# Substitutions in a minibinder against prefoldin subunit beta

Target, prefoldin subunit beta from Candidatus Naiadarchaeales: MAQLSQEMQQKIQDFQEAQQQARVLLSQKYQIELQMKETQNALDELEKAGNTEVHKVVGQILIKSDKNTVHSELKEKVETLELRLKTIEKQEKKVMEKVKTLQEELQKGLAGLGGGNVSEGG

Starting binder, 93 residues: SRRIARLIMKLITASAGLIRALANDDDDDDDDDDDDDDDDDDDEVERQVNELMRMARRVRATKGGGLESRAAALQALDEILQAKPKLFQKLIS

Here is the predicted structure of the unmutated complex.
């Protein structure tokens, strides 16, 4: 193994770090999607209620609220979550391109090391 | 050394399809996902690498689309990514 170069070993480490970055973003995306689902469920139930009197939970306290005000707040929350989701998806695309690039470079370097196919350097 | 290079390549790709499936789409045109070619397995590292490959395939196959399915896939991905550095060290040492 004396000739698995330090550059190759560094690239493997960079690849692992990029995959960890991807994992973190995927987890953040999942959490945002979970919050969006919960907020949309609340909107659906609010619209089904048909009443004009609602309460919202603030900490451990129920506060009497107006249905239209709560509806607007939930709609704004969904819009905020959608913006955060867009930001995370943009970051995710960048990290996934980095992972793909590192993977391809590693596969080329490893193919040369395997002694099977000397591709173009030839 | 050809076997070592092949095992390193397997390890590099072990989570790639799972990450891709979680990131952006529903269908995994998995680039390659199967070959249970040999298990002549005097080599413990090869067994461990193949086990990670099987874990990744199993989790991708259960990609059902629910949030519960995604939570399970994220946990499996975390386990795979935690195991990979150790196996890389064994293969290159």
């Amino acid at each position: 193994m004396a000739q698995l170069s330090q550059e190759m070993q560094q690239k493997i480490q960079d690849f692992q770090e990029a995959q960890q970055q991807a994992r973190v973003l995927l987890s953040q995306k999942y959490q945002i999607e979970l919050q969006m689902k919960e907020t949309q469920n609340a909107l659906d139930e609010l619209e089904k209620a048909g009443n004009t009197e609602v309460h919202k939970v603030v900490g451990q306290i129920l506060i009497k609220s107006d249905k239209n005000t709560v509806h607007s707040e939930l709609k704004e929350k969904v819009e905020t979550l959608e913006l955060r989701l867009k930001t995370i998806e943009k970051q995710e695309k960048k990290v996934m391109e980095k992972v793909k690039t590192l993977q391809e470079e590693l596969q080329k370097g490893l193919a040369g090391l395997g002694g099977g196919n000397v591709s173009e350097g030839g | 050394s050809r076997r070592i290079a092949r095992l390193i390549m397997k390890l590099i790709t072990a989570s790639a399809g799972l990450i891709r499936a979680l990131a952006n789409d529903d269908d995994d045109d998995d680039d390659d996902d199967d070959d249970d070619d040999d298990d002549d397995d005097d080599d413990e590292v090869e067994r461990q690498v193949n086990e990670l490959m099987r874990m990744a395939r199993r989790v991708r196959a259960t990609k059902g689309g629910g949030l519960e399915s995604r939570a399970a896939a994220l946990q499996a991905l975390d386990e795979i990514l935690q195991a990979k550095p150790k196996l890389f060290q064994k293969l290159i040492s």

The site is largely helical. Binder helix 1 lies against target F15, Q19, M96, Q103 and L110, while helix 3 runs along the target from L4 to K37. All structures and binding effects described here are computed, and none has been measured. Each mutant is made from the reference, the best design so far, and compared with it.

## S15A/A16V/A71M

Q: Binder S15 hydrogen-bonds to target Q19, A16 grazes target Q19 and Q103, and A71 rests on target Y30. What does S15A/A16V/A71M do?

A: The predicted effect is strongly negative. V16 packs against target F15 and Q103, and M71 stays on Y30, but A15 cannot make the hydrogen bond. That loss, or crowding by the larger side chains, may be responsible.

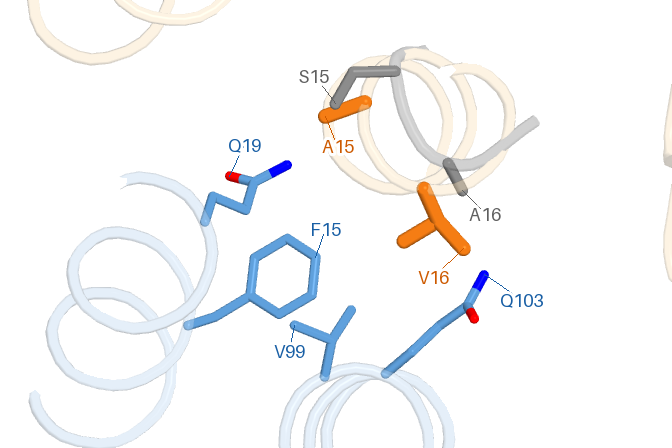
A16V and S15A near target F15, Q19 and Q103, with old side chains gray, new ones orange and target residues blue. Dashes in these pictures mark polar contacts in a single prediction; the discussion ignores those that don't recur across predictions.

## D78Q/L81I

Q: Binder D78 forms a salt bridge with target R23, and L81 lies across target Q19, Q20 and R23. How does D78Q/L81I compare?

A: It is about level by the score, so the reference stays. Q78 hydrogen-bonds to target R23, while I81 keeps Q19 and Q20 and gains a backbone hydrogen bond with Q16. A neutral polar partner seems adequate for this arginine.

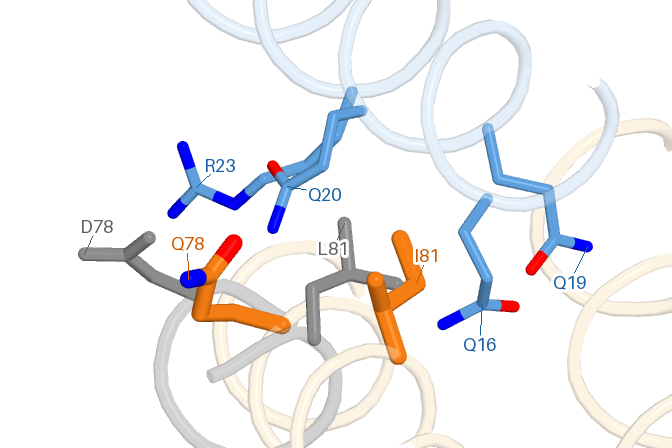
L81I and D78Q beside target Q16, Q19, Q20 and R23.

## M9R/D29N/D78E

Q: Binder M9 touches target L110, loop residue D29 has no lasting contact, and D78 pairs with target R23. What follows from M9R/D29N/D78E?

A: The predicted effect is positive, and all three substitutions enter the reference. R9 still packs on target L110 and also hydrogen-bonds to its backbone. E78 touches target R23 without the salt bridge, and N29 stays free. Arginine's combination of a nonpolar stem and a polar tip may help, though its contribution is not isolated.

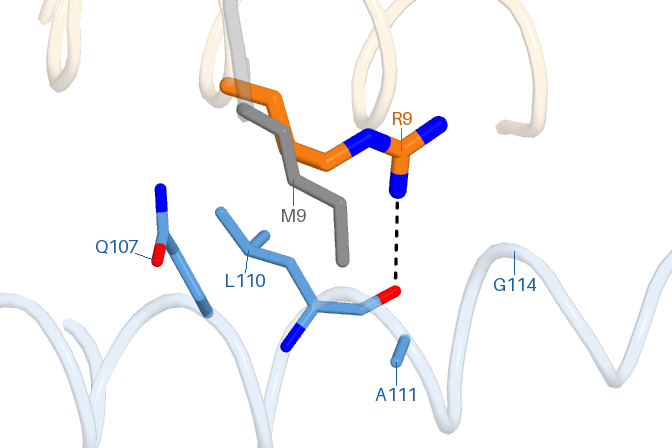
M9R near target Q107, L110 and G114.

## I12R/A23V

Q: Binder I12 sits among target F15, Q103 and L106, and A23 meets target M96. How does I12R/A23V fare?

A: It is far inferior by the score. The model cannot place it reliably, so its contacts are unknown. A long, charged arginine plausibly fits poorly in this mostly nonpolar patch, although V23 may contribute.

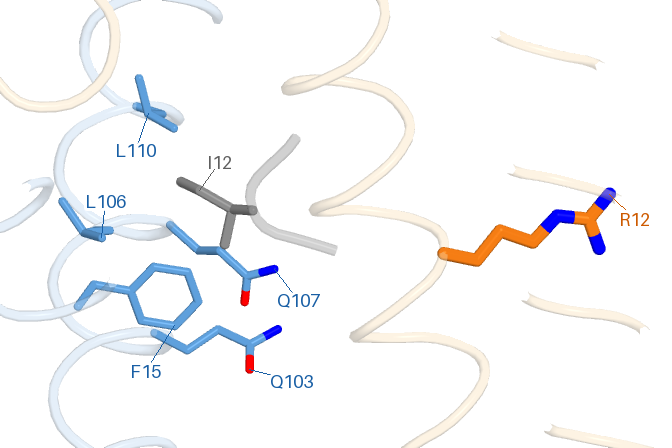
I12R overlaid on the reference pose, near target F15, Q103 and L106.

## I4L/L77A/L81F

Q: Binder I4 makes no stable contact, L77 leans on target R23, and L81 spans target Q19, Q20 and R23. What happens with I4L/L77A/L81F?

A: The predicted effect is large and negative. L4 of the binder remains free, A77 loses the target, and F81 retains only target R23. A short alanine and a rigid ring probably cover this surface less well than two leucines.

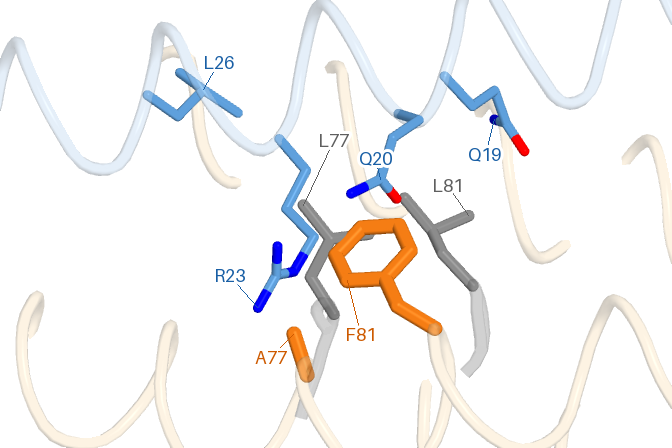
L81F and L77A beside target Q19, Q20 and R23.

## L81M/Q82V/P85F

Q: Next to binder L81 and its three target partners, Q82 brushes target Q20 and P85 packs against target Q16. Where does L81M/Q82V/P85F land?

A: The predicted effect is roughly neutral, and nothing is carried forward. M81 keeps target Q19, Q20 and R23, V82 has no lasting contact, and F85 only skims Q16. Flexible methionine appears able to stand in for leucine.

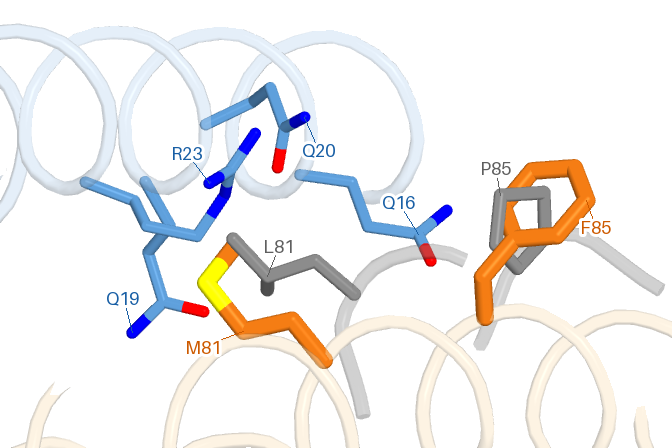
L81M and P85F near target Q16, Q19, Q20 and R23.

## R9L/A71E/I92E

Q: Binder R9 packs and hydrogen-bonds at target L110, A71 meets target Y30, and I92 contacts target L4 and Q9. What comes of R9L/A71E/I92E?

A: By the score, this mutant is much inferior. L9 packs on target Q107 and L110 without the hydrogen bond, E71 hydrogen-bonds to Y30, and E92 of the binder nearly lets go of L4 and Q9. Lost packing at 92 or the cost of shielding new charges from water could explain it.

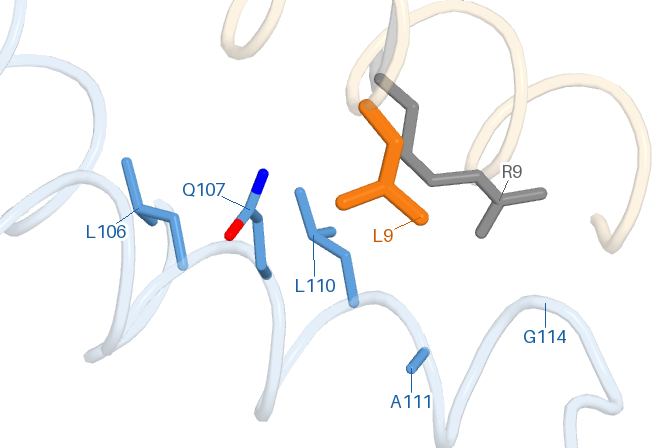
R9L beside target L106, Q107 and L110.

## S15T/A23N

Q: Binder S15 hydrogen-bonds to target Q19, and A23 lies against target M96. What is the effect of S15T/A23N?

A: The predicted effect is negative. T15 preserves the bond and N23 reaches target L26, E92 and M96, so the contacts alone do not explain the decline. Both residues favor helices less than those they replace, which may matter.

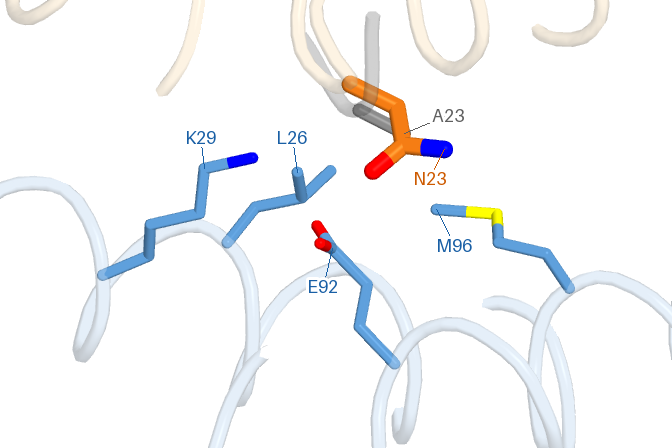
A23N among target L26, K29, E92 and M96.

## A16G/L67R/L74V

Q: Binder A16 grazes target Q103, L67 covers target Y30, L34 and K37, and L74 covers target L26, S27 and Y30. How does A16G/L67R/L74V do?

A: It proves markedly inferior by the score. R67 keeps only target K37, bringing two positive charges together, and V74 keeps only S27. G16 makes little contact. Repulsion and lost packing around target Y30 are likely causes, and glycine may also loosen helix 1.

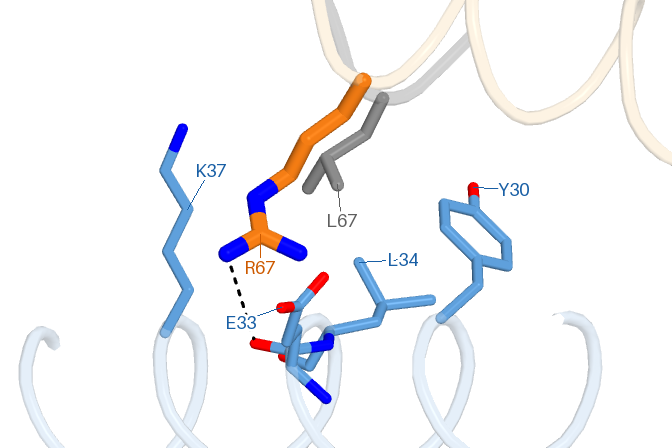
L67R near target Y30, E33, L34 and K37.

## L74W/L81E

Q: Binder L74 rests on target L26, S27 and Y30, and L81 on target Q19, Q20 and R23. What does L74W/L81E bring?

A: The mutant is inferior by the score. W74 holds the same partners, but E81 touches only target R23, without a salt bridge. Reduced coverage at 81 is a plausible cause, as is the bulk of tryptophan.

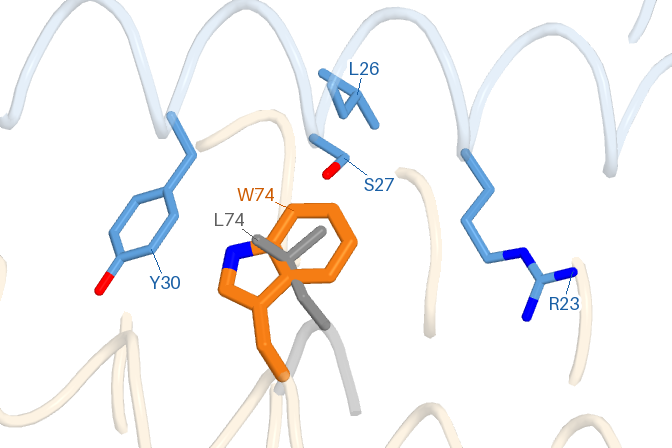
L74W against target L26, S27 and Y30.

## D25Y/R70K/F88N

Q: Binder D25 lies free in the loop, R70 packs on target Y30 and pairs with target E33, and F88 covers target I12 and Q16. What about D25Y/R70K/F88N?

A: A strongly negative effect is predicted. The binder shifts position, with Y25 just reaching target K93. K70 keeps the salt bridge but leaves Y30, and N88 only brushes Q16. This suggests that charge pairing cannot make up for the lost packing.

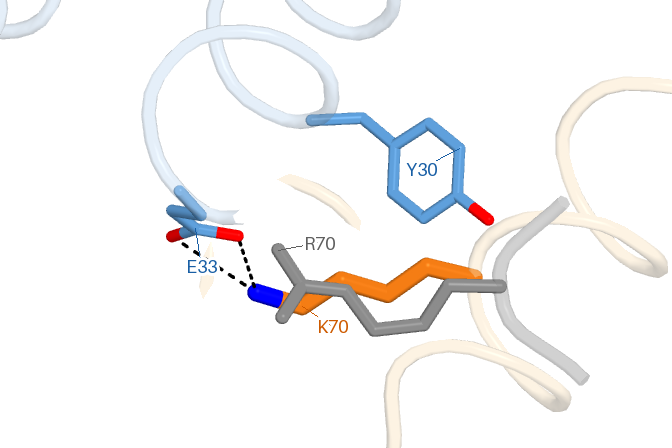
R70K beside target Y30 and E33.

## R20L/K84Q

Q: Binder R20 has no persistent contact, and K84 hydrogen-bonds to target Q19. How does R20L/K84Q turn out?

A: It is superior by the score and becomes the reference. L20 packs against target M96, Q84 preserves the bond to Q19, and binder T13 gains a hydrogen bond to target Q107. The added nonpolar contact may be the benefit, but neither substitution is tested alone.

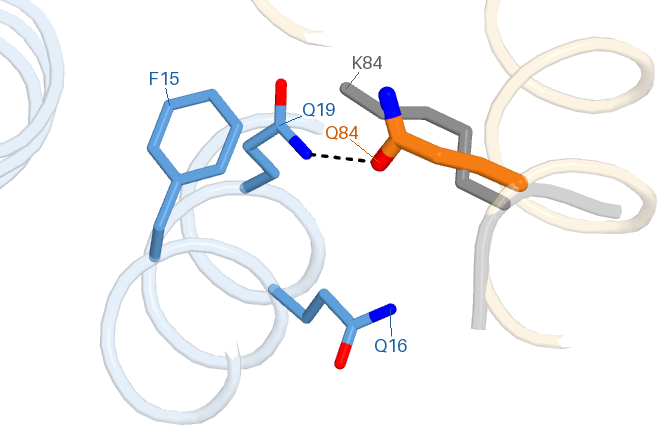
K84Q near target F15, Q16 and Q19.

## R2K/R9H/I12P

Q: Binder R2 touches target G114, R9 lies on target Q107 and L110, and I12 on target F15, Q103 and L106. What results from R2K/R9H/I12P?

A: The predicted effect is sharply negative, and no dependable binding arrangement emerges. Proline lacks the backbone NH that a helix needs, so P12 may distort helix 1. The other two substitutions cannot be judged separately.

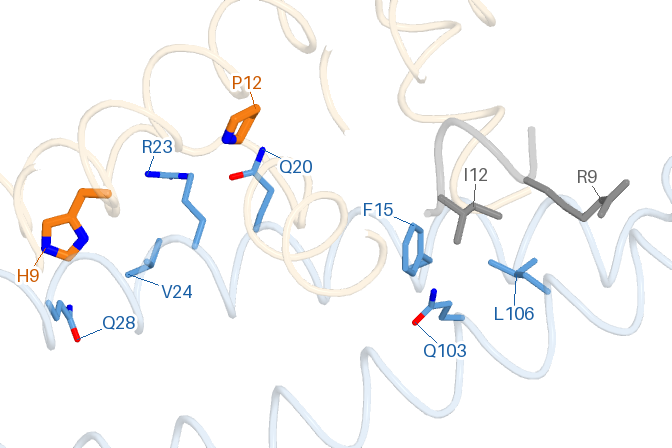
I12P and R9H overlaid on the reference pose, with target F15, Q20, R23, Q103 and L106.

## D32A/I92L

Q: Binder D32 is a loop residue without a regular partner, and I92 contacts target Q9 and I12. How does D32A/I92L rank?

A: The score is essentially unchanged, and the reference stands. A32 stays free, while L92 keeps both contacts and adds target L4. Elsewhere, binder A5 leaves target L110 and R9 leaves target Q107. Similar aliphatic side chains seem interchangeable at 92.

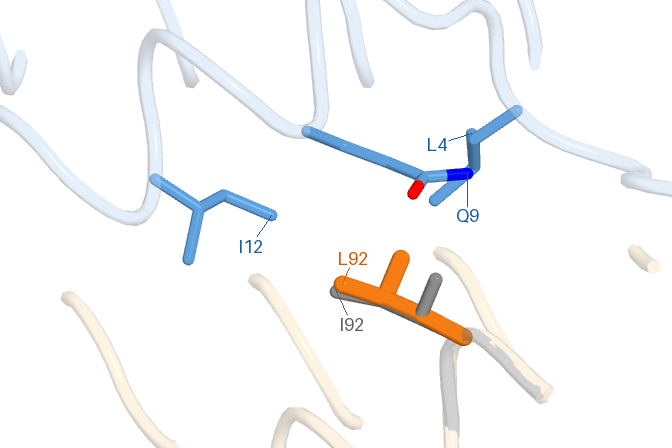
I92L beside target L4, Q9 and I12.

## I12V/D39E/A71G

Q: Binder I12 packs on target F15, Q103 and L106, D39 is free in the loop, and A71 touches target Y30. What does I12V/D39E/A71G yield?

A: The predicted effect is close to neutral, so these are not kept. V12 retains target F15 and Q103 but loses L106, G71 hardly reaches Y30, and E39 stays free. Modest trimming appears tolerable, perhaps because valine preserves the nonpolar character at 12.

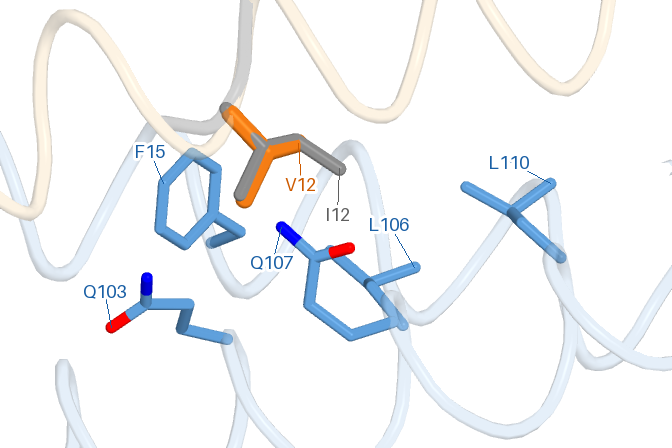
I12V near target F15, Q103 and L106.

## R70V/I92F

Q: Binder R70 engages target Y30 and E33, and I92 meets target Q9 and I12. How does R70V/I92F perform?

A: It is far inferior by the score, and its placement is too uncertain to assign contacts. Valine cannot form a salt bridge and phenylalanine may be too bulky at 92, so either could be responsible.

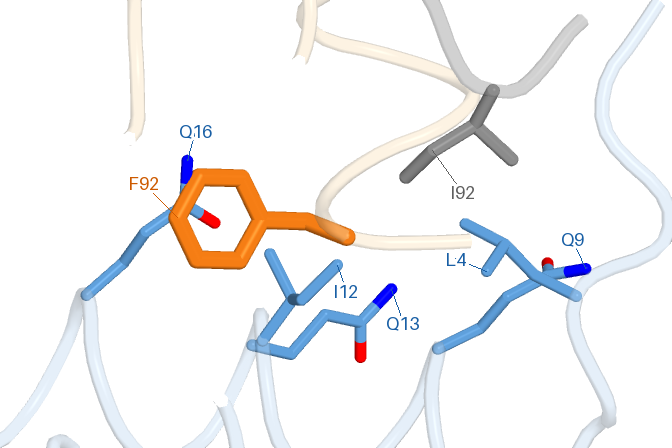
I92F overlaid on the reference pose, near target L4, Q9, I12 and Q16.

## The design carrying M9R/R20L/D29N/D78E/K84Q

The best design overall is the reference established by R20L/K84Q. It is far superior to the start by the score, and its interface is predicted with confidence.

Final sequence: SRRIARLIRKLITASAGLILALANDDDDNDDDDDDDDDDDDDDEVERQVNELMRMARRVRATKGGGLESRAAALQALEEILQAQPKLFQKLIS

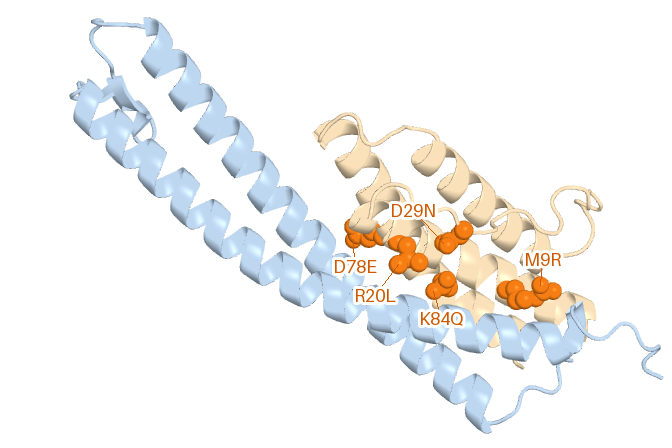
The final complex, with the target pale blue, the binder pale orange and side chains that differ from the start as orange spheres.

## What this target wants from a binder

The predictions favor two helices presenting mostly aliphatic side chains, supported by a few polar contacts. Because substitutions come in groups, preferences at single positions are inferences.

On helix 1, they favor isoleucine or valine at 12 against target F15, and I19, L20 and a small A23 around target M96. Binder R9 suits target Q107 and L110, while S15 supplies a hydrogen bond to target Q19.

On helix 3, they favor leucines at 67, 74 and 77 along target L34, Y30, L26 and R23, with leucine, isoleucine or methionine at 81. Binder R70 offers both packing on target Y30 and a salt bridge to E33, and Q84 bonds to target Q19. Binder F88, with isoleucine or leucine at 92, covers the region around target I12. A salt bridge from position 78 appears dispensable.

The predictions argue against arginine or proline at 12, a positive charge at 67 beside target K37, and glutamate or phenylalanine at 81 or 92. Shrinking binder L74, L77 or F88 also accompanies large predicted losses.